The target is a universal stress protein from an Actinomycetes bacterium.

Target sequence: MNPIMLATDGSPTAEEATKIAIELAAALDAPLLVVSCWEVPHQAVAFGYAPMVPDLDRIGKEEAEEVAERAAERARGAGAAAMALVRRGDPGRELCAIAEERDVRLIVVGSHGWGALRRLAFGSVSTAVLHHARQPVLVVPETTVAAETNGCLREAARSAR

Starting binder sequence: QYYYLNQHPSVEILEKLGDILGGNLTVTVFNADGDDEEEMSFEDFIEKMRKKEENGDDDDDDDEGIIYRLKPKDDDDDDDD

Modelled complex:
Amino acid sequence: MNPIMLATDGSPTAEEATKIAIELAAALDAPLLVVSCWEVPHQAVAFGYAPMVPDLDRIGKEEAEEVAERAAERARGAGAAAMALVRRGDPGRELCAIAEERDVRLIVVGSHGWGALRRLAFGSVSTAVLHHARQPVLVVPETTVAAETNGCLREAARSAR
Amino acid sequence: QYYYLNQHPSVEILEKLGDILGGNLTVTVFNADGDDEEEMSFEDFIEKMRKKEENGDDDDDDDEGIIYRLKPKDDDDDDDD
Repeated sequence: MNPIMLATDGSPTAEEATKIAIELAAALDAPLLVVSCWEVPHQAVAFGYAPMVPDLDRIGKEEAEEVAERAAERARGAGAAAMALVRRGDPGRELCAIAEERDVRLIVVGSHGWGALRRLAFGSVSTAVLHHARQPVLVVPETTVAAETNGCLREAARSAR
Repeated sequence: QYYYLNQHPSVEILEKLGDILGGNLTVTVFNADGDDEEEMSFEDFIEKMRKKEENGDDDDDDDEGIIYRLKPKDDDDDDDD
């Protein structure tokens, strides 16, 4: 059975995508491949920060491993067969490459990631995957920001009583 | 809030996605230039895709430059906080 792929950067905006990917994998009885990427900023290399590159690379890899394994463990707790995979490099390019390598049947991504501009419909990673992937891509919206603002105001009012 | 697809996945995936998202979805089809909006029910969309799978030859021209937007019908507007 060809896997469902979930791309996640661990951001809160990836939460709905994670939920949908887990539910799909479980319902299809398909493996879930959870992918997180890391990279060393090209500015650090270009500006001669070479002595710091091994540490930045190790830290980035460890963070990506933690992010991917956390989502994979969640999927296993929900009954899906899941594995974590991490890749060094540009996420848009590496996700498409992994999807080809593993013969993925669906790529699931969030609409935005860390620091993405909310006025854009898609972040840089989702845009790249939509344009370059040869497999179907499901983009999952981030859903909670406006409702949380109103909820916080109402909760504060209730607590003041 | 909208979900987007850049290609139709298999009918099996579409059916499970419909179950997960509550079933009452509207599909809008956007061409590459963004002017041609075609709307259909999710059931009609699945049946259209099923016929394409039965023909076995949809070598992707219909999906090139197309975005499918899936709109859940009702549960997104619950604001009771």

All structures and binding effects here are model predictions, so experiments might show something different.

## Trial 1: Position 3

What happens when Y3D puts an aspartate in the binder's first strand? The swap is predicted to weaken binding relative to the starting design, which remains the reference, meaning the best design so far.

Y3 rests against the target's V140 and P141. D3 still meets V140 and reaches L138, but loses P141. These target residues are all nonpolar, so a broad aromatic ring probably suits them better than a short, charged side chain that is costly to shield from water.

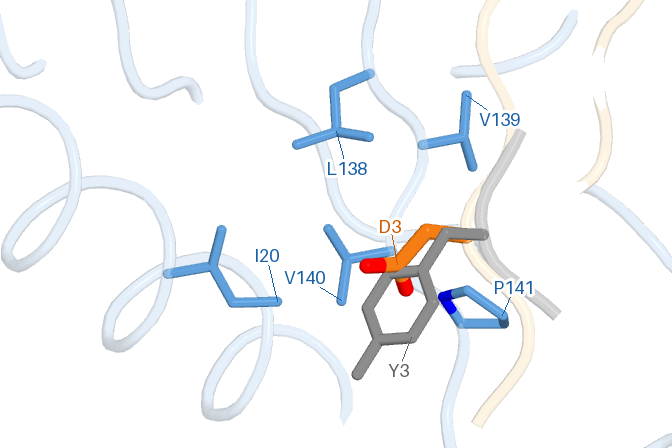
Y3D, with the old binder laid onto the new pose, shows the old side chain in gray, the new one in orange, and target residues including L138, V140 and P141 in blue. These views use one predicted model apiece and draw its polar contacts as dashes; the description keeps to bonds found in a majority of the models.

## Trial 2: Positions 17 and 81

How does the binder respond to L17M in its first helix and D81A at its tail end? Predicted binding stays about the same, and the reference stands.

M17 lies against the target's L24 and L138, just as L17 does. Methionine and leucine are both hydrophobic and similar in size, which may be why the exchange is tolerated. Position 81 has no lasting contact with the target in either form.

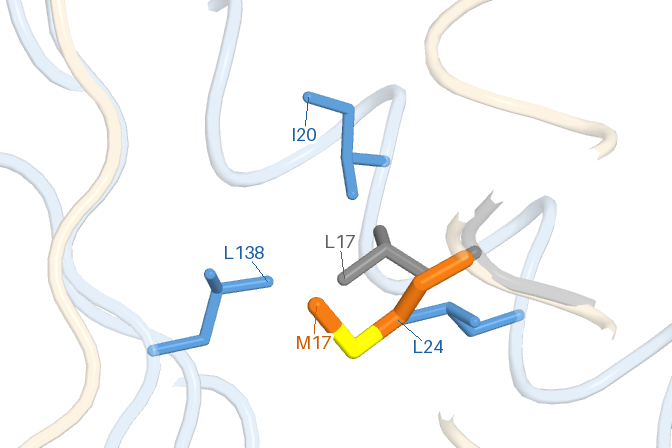
L17M is shown with target residues I20, L24 and L138.

## Trial 3: Positions 3 and 67

What comes of pairing Y3Q with I67Q in the binder's fourth strand? Together they are predicted to weaken binding, so neither is kept.

Y3's firm contact with the target's V140 and P141 gives way to Q3's faint brushes with I20 and the stretch from L138 to P141. At binder position 67, a marginal contact with the target's L130 disappears. Either swap could contribute, but the result agrees with Y3D in suggesting that a smaller polar side chain cannot stand in for the ring.

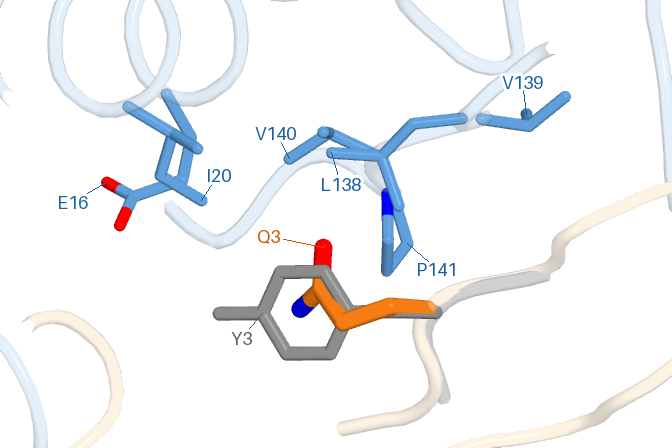
Y3Q is shown with target residues including I20, L138, V140 and P141.

## Trial 4: Positions 4 and 5

What if the neighboring strand swaps Y4K and L5F are made together? The prediction is weaker binding, and the reference is unchanged.

Y4 leans on the target's F122 and V139 while its backbone hydrogen-bonds to that of V139. K4 keeps only the backbone bond. F5 meets the target's L138 as L5 does, but the binder settles in a different position, and its Q7 loses a hydrogen bond to the backbone of the target's Q135. Losing the tyrosine's contacts and accommodating a bulkier residue at position 5 are both plausible costs.

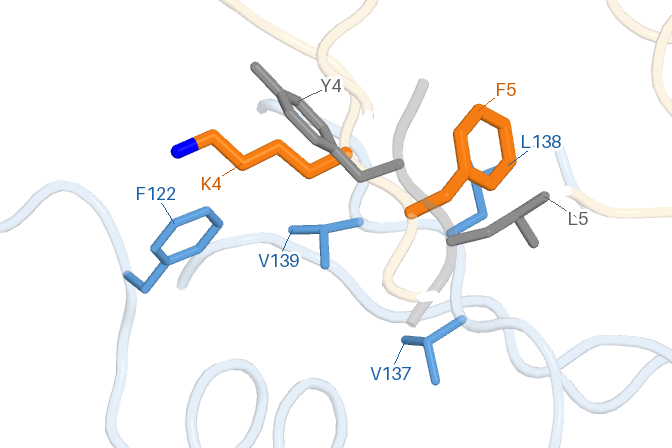
Y4K and L5F are shown with target residues F122, V137, L138 and V139.

## Trial 5: Positions 4 and 7

How does Y4N fare alongside Q7A, in the loop after the binder's first strand? This pair is predicted to weaken binding and is dropped.

N4 retains the backbone bond to the target's V139 and a contact with F122, but no longer nestles against V139. Q7 hydrogen-bonds to the backbone of the target's R134 and Q135, whereas A7 keeps only the contact with P136. An alanine side chain cannot form hydrogen bonds, so the decline may come from either position.

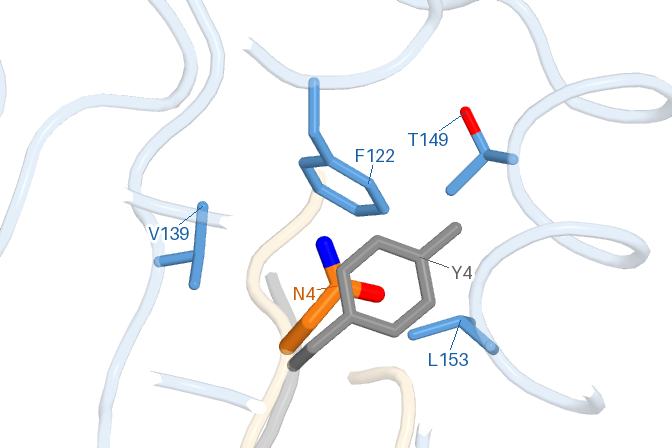
Y4N is shown with target residues including F122 and V139, with the old binder laid onto the new pose.

## Trial 6: Positions 2 and 7

What do two arginines, Y2R and Q7R, do in the binder's loops? They are predicted to strengthen binding, and this design becomes the reference.

Where Q7 bonds to the backbone of the target's R134 and Q135 and touches P136, R7 bonds to the backbone of A133 and R134 and lies along R134, Q135 and P136. Arginine's long stem and hydrogen-donating tip seem well matched to this loop. Position 2 stays peripheral, grazing the target's P141 and E148 instead of V139 and P141.

Elsewhere, the binder's A32 gains contact with the target's R161, while its N6 loses a hydrogen bond to the target's V137. The contacts point toward R7 as the source of the gain, but neither swap is tested alone.

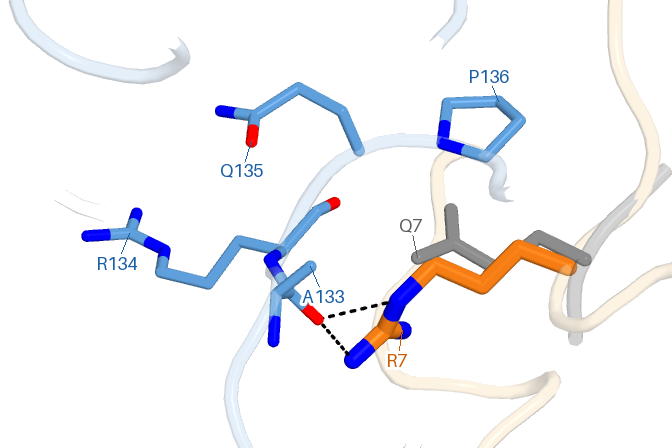
Q7R is shown with target residues A133, R134, Q135 and P136, with the old binder laid onto the new pose.

## Trial 7: Positions 5 and 33

What follows from L5A in the binder's first strand and D33S in a loop? Predicted binding weakens sharply, and both swaps are discarded.

L5 sits against the target's L138, whereas A5 only skims L130 and V137. S33 loses the salt bridge between D33 and the target's R161, and the neighboring A32 loses R161 too. The binder also moves on the target. Shrinking leucine to alanine probably leaves a hydrophobic gap, though the lost charge pair may share the blame.

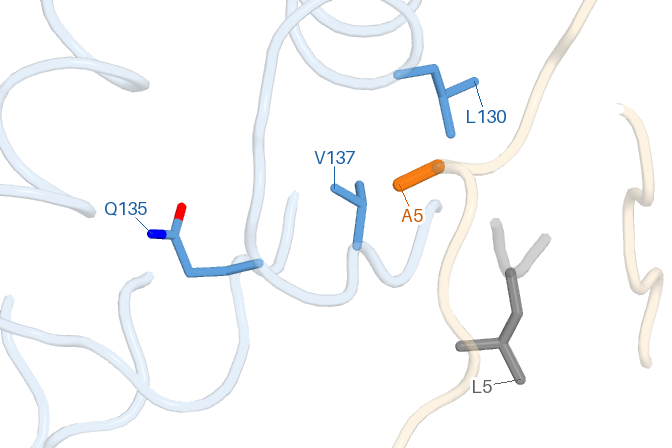
L5A is shown with target residues L130, Q135 and V137, with the old binder laid onto the new pose.

## Trial 8: Positions 67 and 73

Does combining I67L with the loop swap K73A make a difference? There is little change in predicted binding, so the reference holds.

In the reference, I67 contacts the target's A156 and A157. L67 meets F122 instead, as the binder repositions, regains N6's bond to the target's V137 and loses A32's contact with the target's R161. One nonpolar contact appears to substitute for another. Neither K73 nor A73 engages the target consistently.

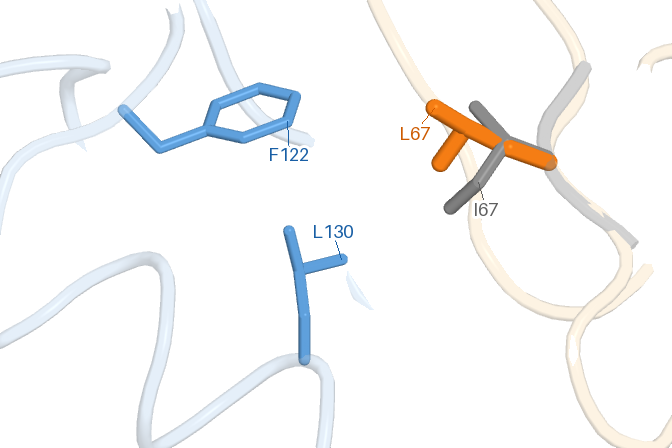
I67L is shown with target residues F122 and L130, with the old binder laid onto the new pose.

## Trial 9: Positions 67 and 81

What if I67L comes with D81N instead? Binding is predicted to be essentially unchanged, and the swaps are not carried forward.

L67 again trades the target's A156 and A157 for F122, and binder residue 81 remains uninvolved. The binder's A32 again loses the target's R161 with no evident net cost, which suggests that this contact matters little.

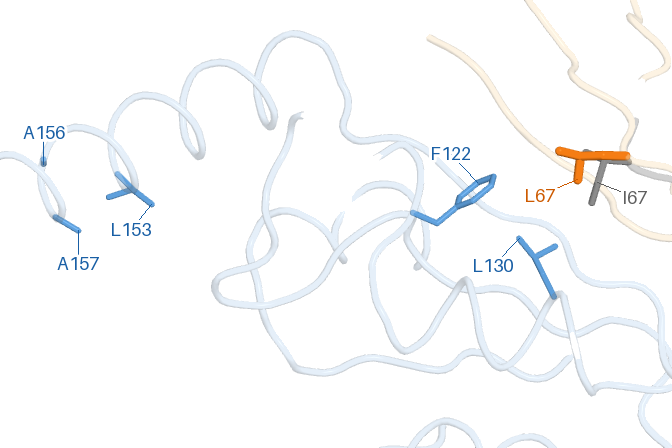
I67L is shown with target residues including F122, A156 and A157.

## Trial 10: Positions 16 and 37

What is the effect of reversing a charge in the binder's first helix with K16E, along with E37T in its third strand? Predicted binding holds level, leaving the reference in place.

K16 rests on the target's A27 and L28. E16 keeps both and adds L24, although the binder's I13 loses the target's L28. The carbon stem of residue 16 may therefore matter more than the charge at its tip. Position 37 forms no persistent contact before or after.

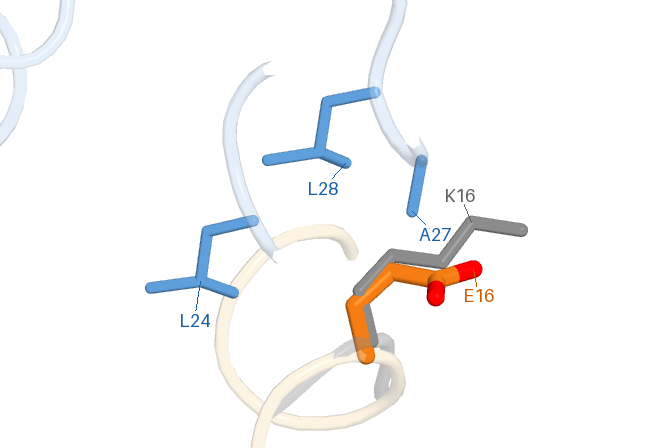
K16E is shown with target residues L24, A27 and L28.

## Trial 11: Positions 17 and 65

How do L17P in the binder's first helix and G65D in a loop play out? They are predicted to weaken binding greatly, and the reference stays.

L17 contacts the target's L138, and G65 lightly brushes A157, A160 and R161. The variant cannot be placed on the target with confidence, so its contacts are unknown. Proline lacks the backbone hydrogen that a helix needs and may disrupt this one. Replacing glycine could also strain the loop.

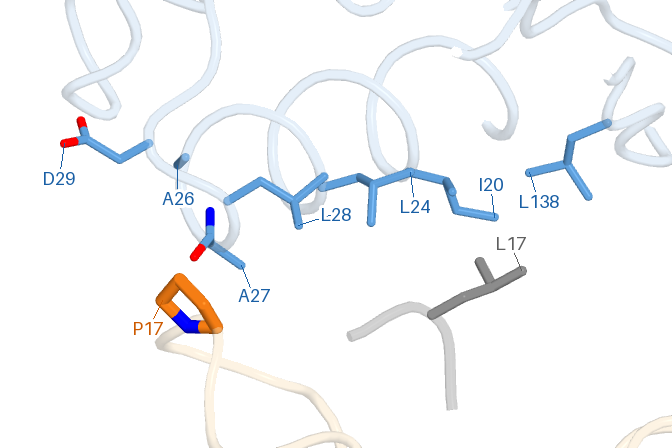
L17P is shown with target residues including L24, L28 and L138, with the variant laid onto the earlier design's pose.

## Trial 12: Positions 4 and 37

What happens with Y4L and E37R, both in binder strands? Weaker binding is predicted, and neither swap is adopted.

In this reference, Y4 touches the target's F122, V139 and L153 and hydrogen-bonds to E148. L4 keeps just the F122 contact and the backbone bond to V139. Since neither E37 nor R37 settles against the target, position 4 is the likelier cause: leucine is hydrophobic but lacks tyrosine's flat ring and hydroxyl.

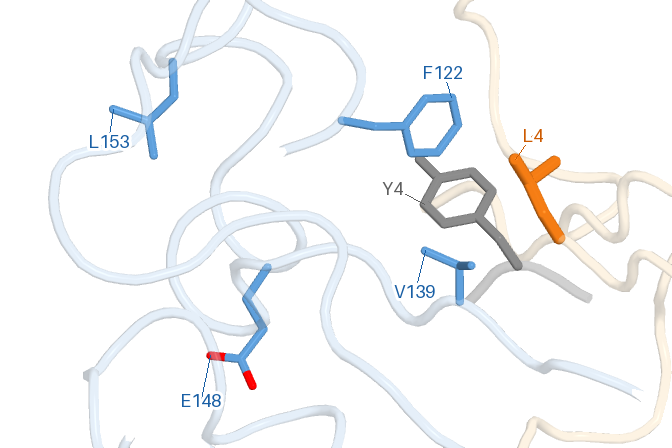
Y4L is shown with target residues F122, V139, E148 and L153.

## Trial 13: Positions 12 and 31

Where do E12F in the binder's first helix and N31M in its second strand lead? The pair is predicted to weaken binding, so it is set aside.

E12 touches the target's L28 and forms a salt bridge with R105. F12 keeps L28 but cannot pair charges, and the binder's I13 also loses the target's L106. Position 31 only grazes the target's R154 and A157 either way, making the lost salt bridge the more plausible explanation.

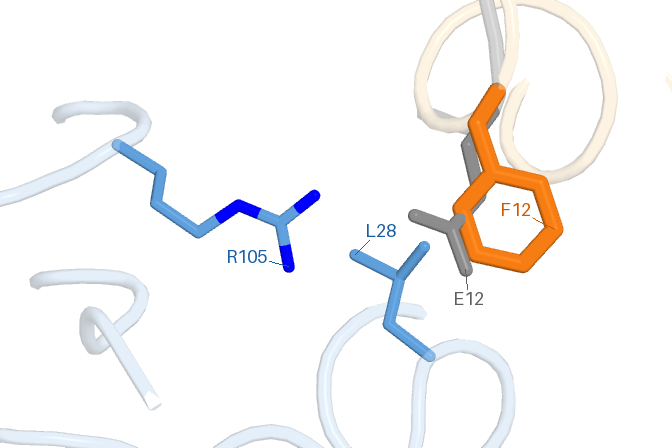
E12F is shown with target residues L28 and R105.

## Trial 14: Position 8

What does H8A do on its own, in the loop leading to the binder's first helix? It is predicted to strengthen binding and joins the two arginines in the new reference.

Both H8 and A8 make only glancing contact with the target's P136, so direct contacts do not explain the gain. The binder's N6 recovers a hydrogen bond to the backbone of the target's V137, while its A32 loses the target's R161. A smaller side chain may let the loop settle better, but the same contact changes bring no gain in trial 8.

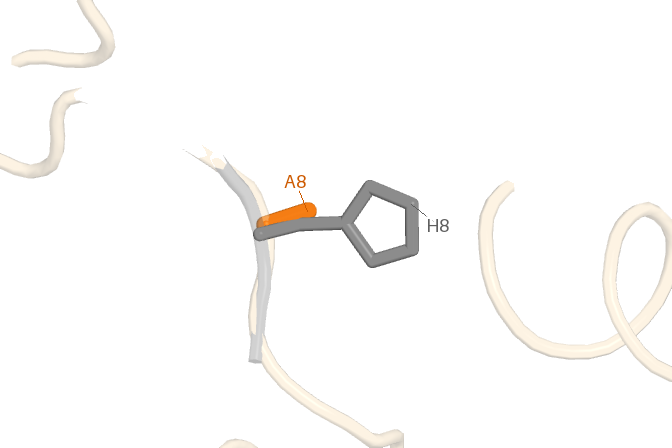
H8A is shown with no target residue close enough to be drawn.

## Trial 15: Positions 1 and 4

How does Y4L do when joined by Q1M at the binder's N-terminus? Predicted binding weakens, and the reference is retained.

Q1 skims the target's P141, while M1 rests on T143. L4 preserves Y4's contact with the target's F122 and its backbone bond to V139, and even adds L153. These contacts do not account for the decline. Still, every replacement of Y4 comes with weaker predicted binding, albeit always beside a second swap, which suggests that the tyrosine itself matters.

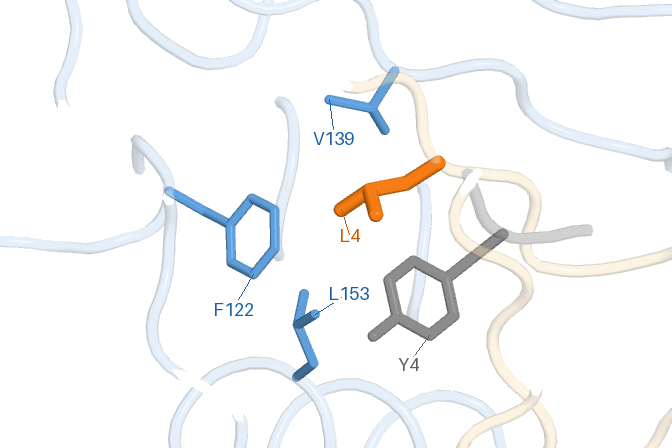
Y4L is shown with target residues F122, V139 and L153.

## What this target wants

The best design comes from trial 14 and carries Y2R, Q7R and H8A. It is predicted to bind far more strongly than the starting binder, with a confidently modelled interface.

Final binder sequence: QRYYLNRAPSVEILEKLGDILGGNLTVTVFNADGDDEEEMSFEDFIEKMRKKEENGDDDDDDDEGIIYRLKPKDDDDDDDD

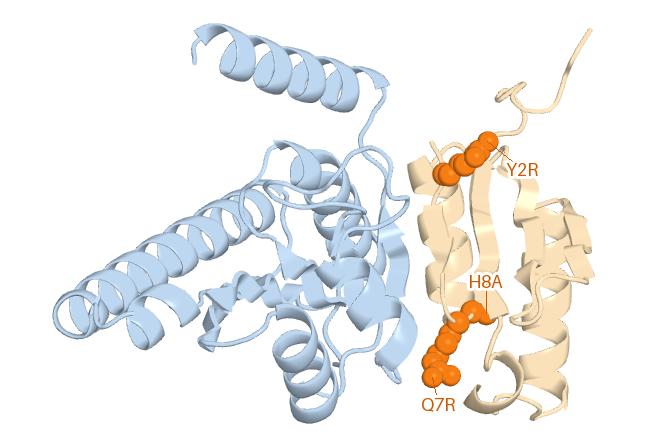
The final complex shows the target in pale blue, the binder in pale orange, and the side chains that differ from the start as orange spheres.

The predictions favor a binder strand running along the target's V137 to P141, held by backbone hydrogen bonds from binder residues 4 and 6. Its side chains appear to need nonpolar bulk: Y3 against the target's V140 and P141, Y4 against F122, and L5 against L138.

In the following loop, they favor a long hydrogen-bond donor such as R7 along the target's R134 to P136, and a small residue at binder position 8. The binder's first helix supplies an acidic E12 for the target's R105, while its I13, K16, L17 and I20 cover a largely hydrophobic surface that includes the target's L24, L28, L106 and L138. Glutamate seems tolerated at binder position 16, as does methionine at 17.

Most of these preferences are inferred from paired swaps. With that caution, the predictions favor designs that avoid replacing either strand tyrosine with a smaller or charged residue, trimming L5, removing E12's charge or putting proline in the first helix.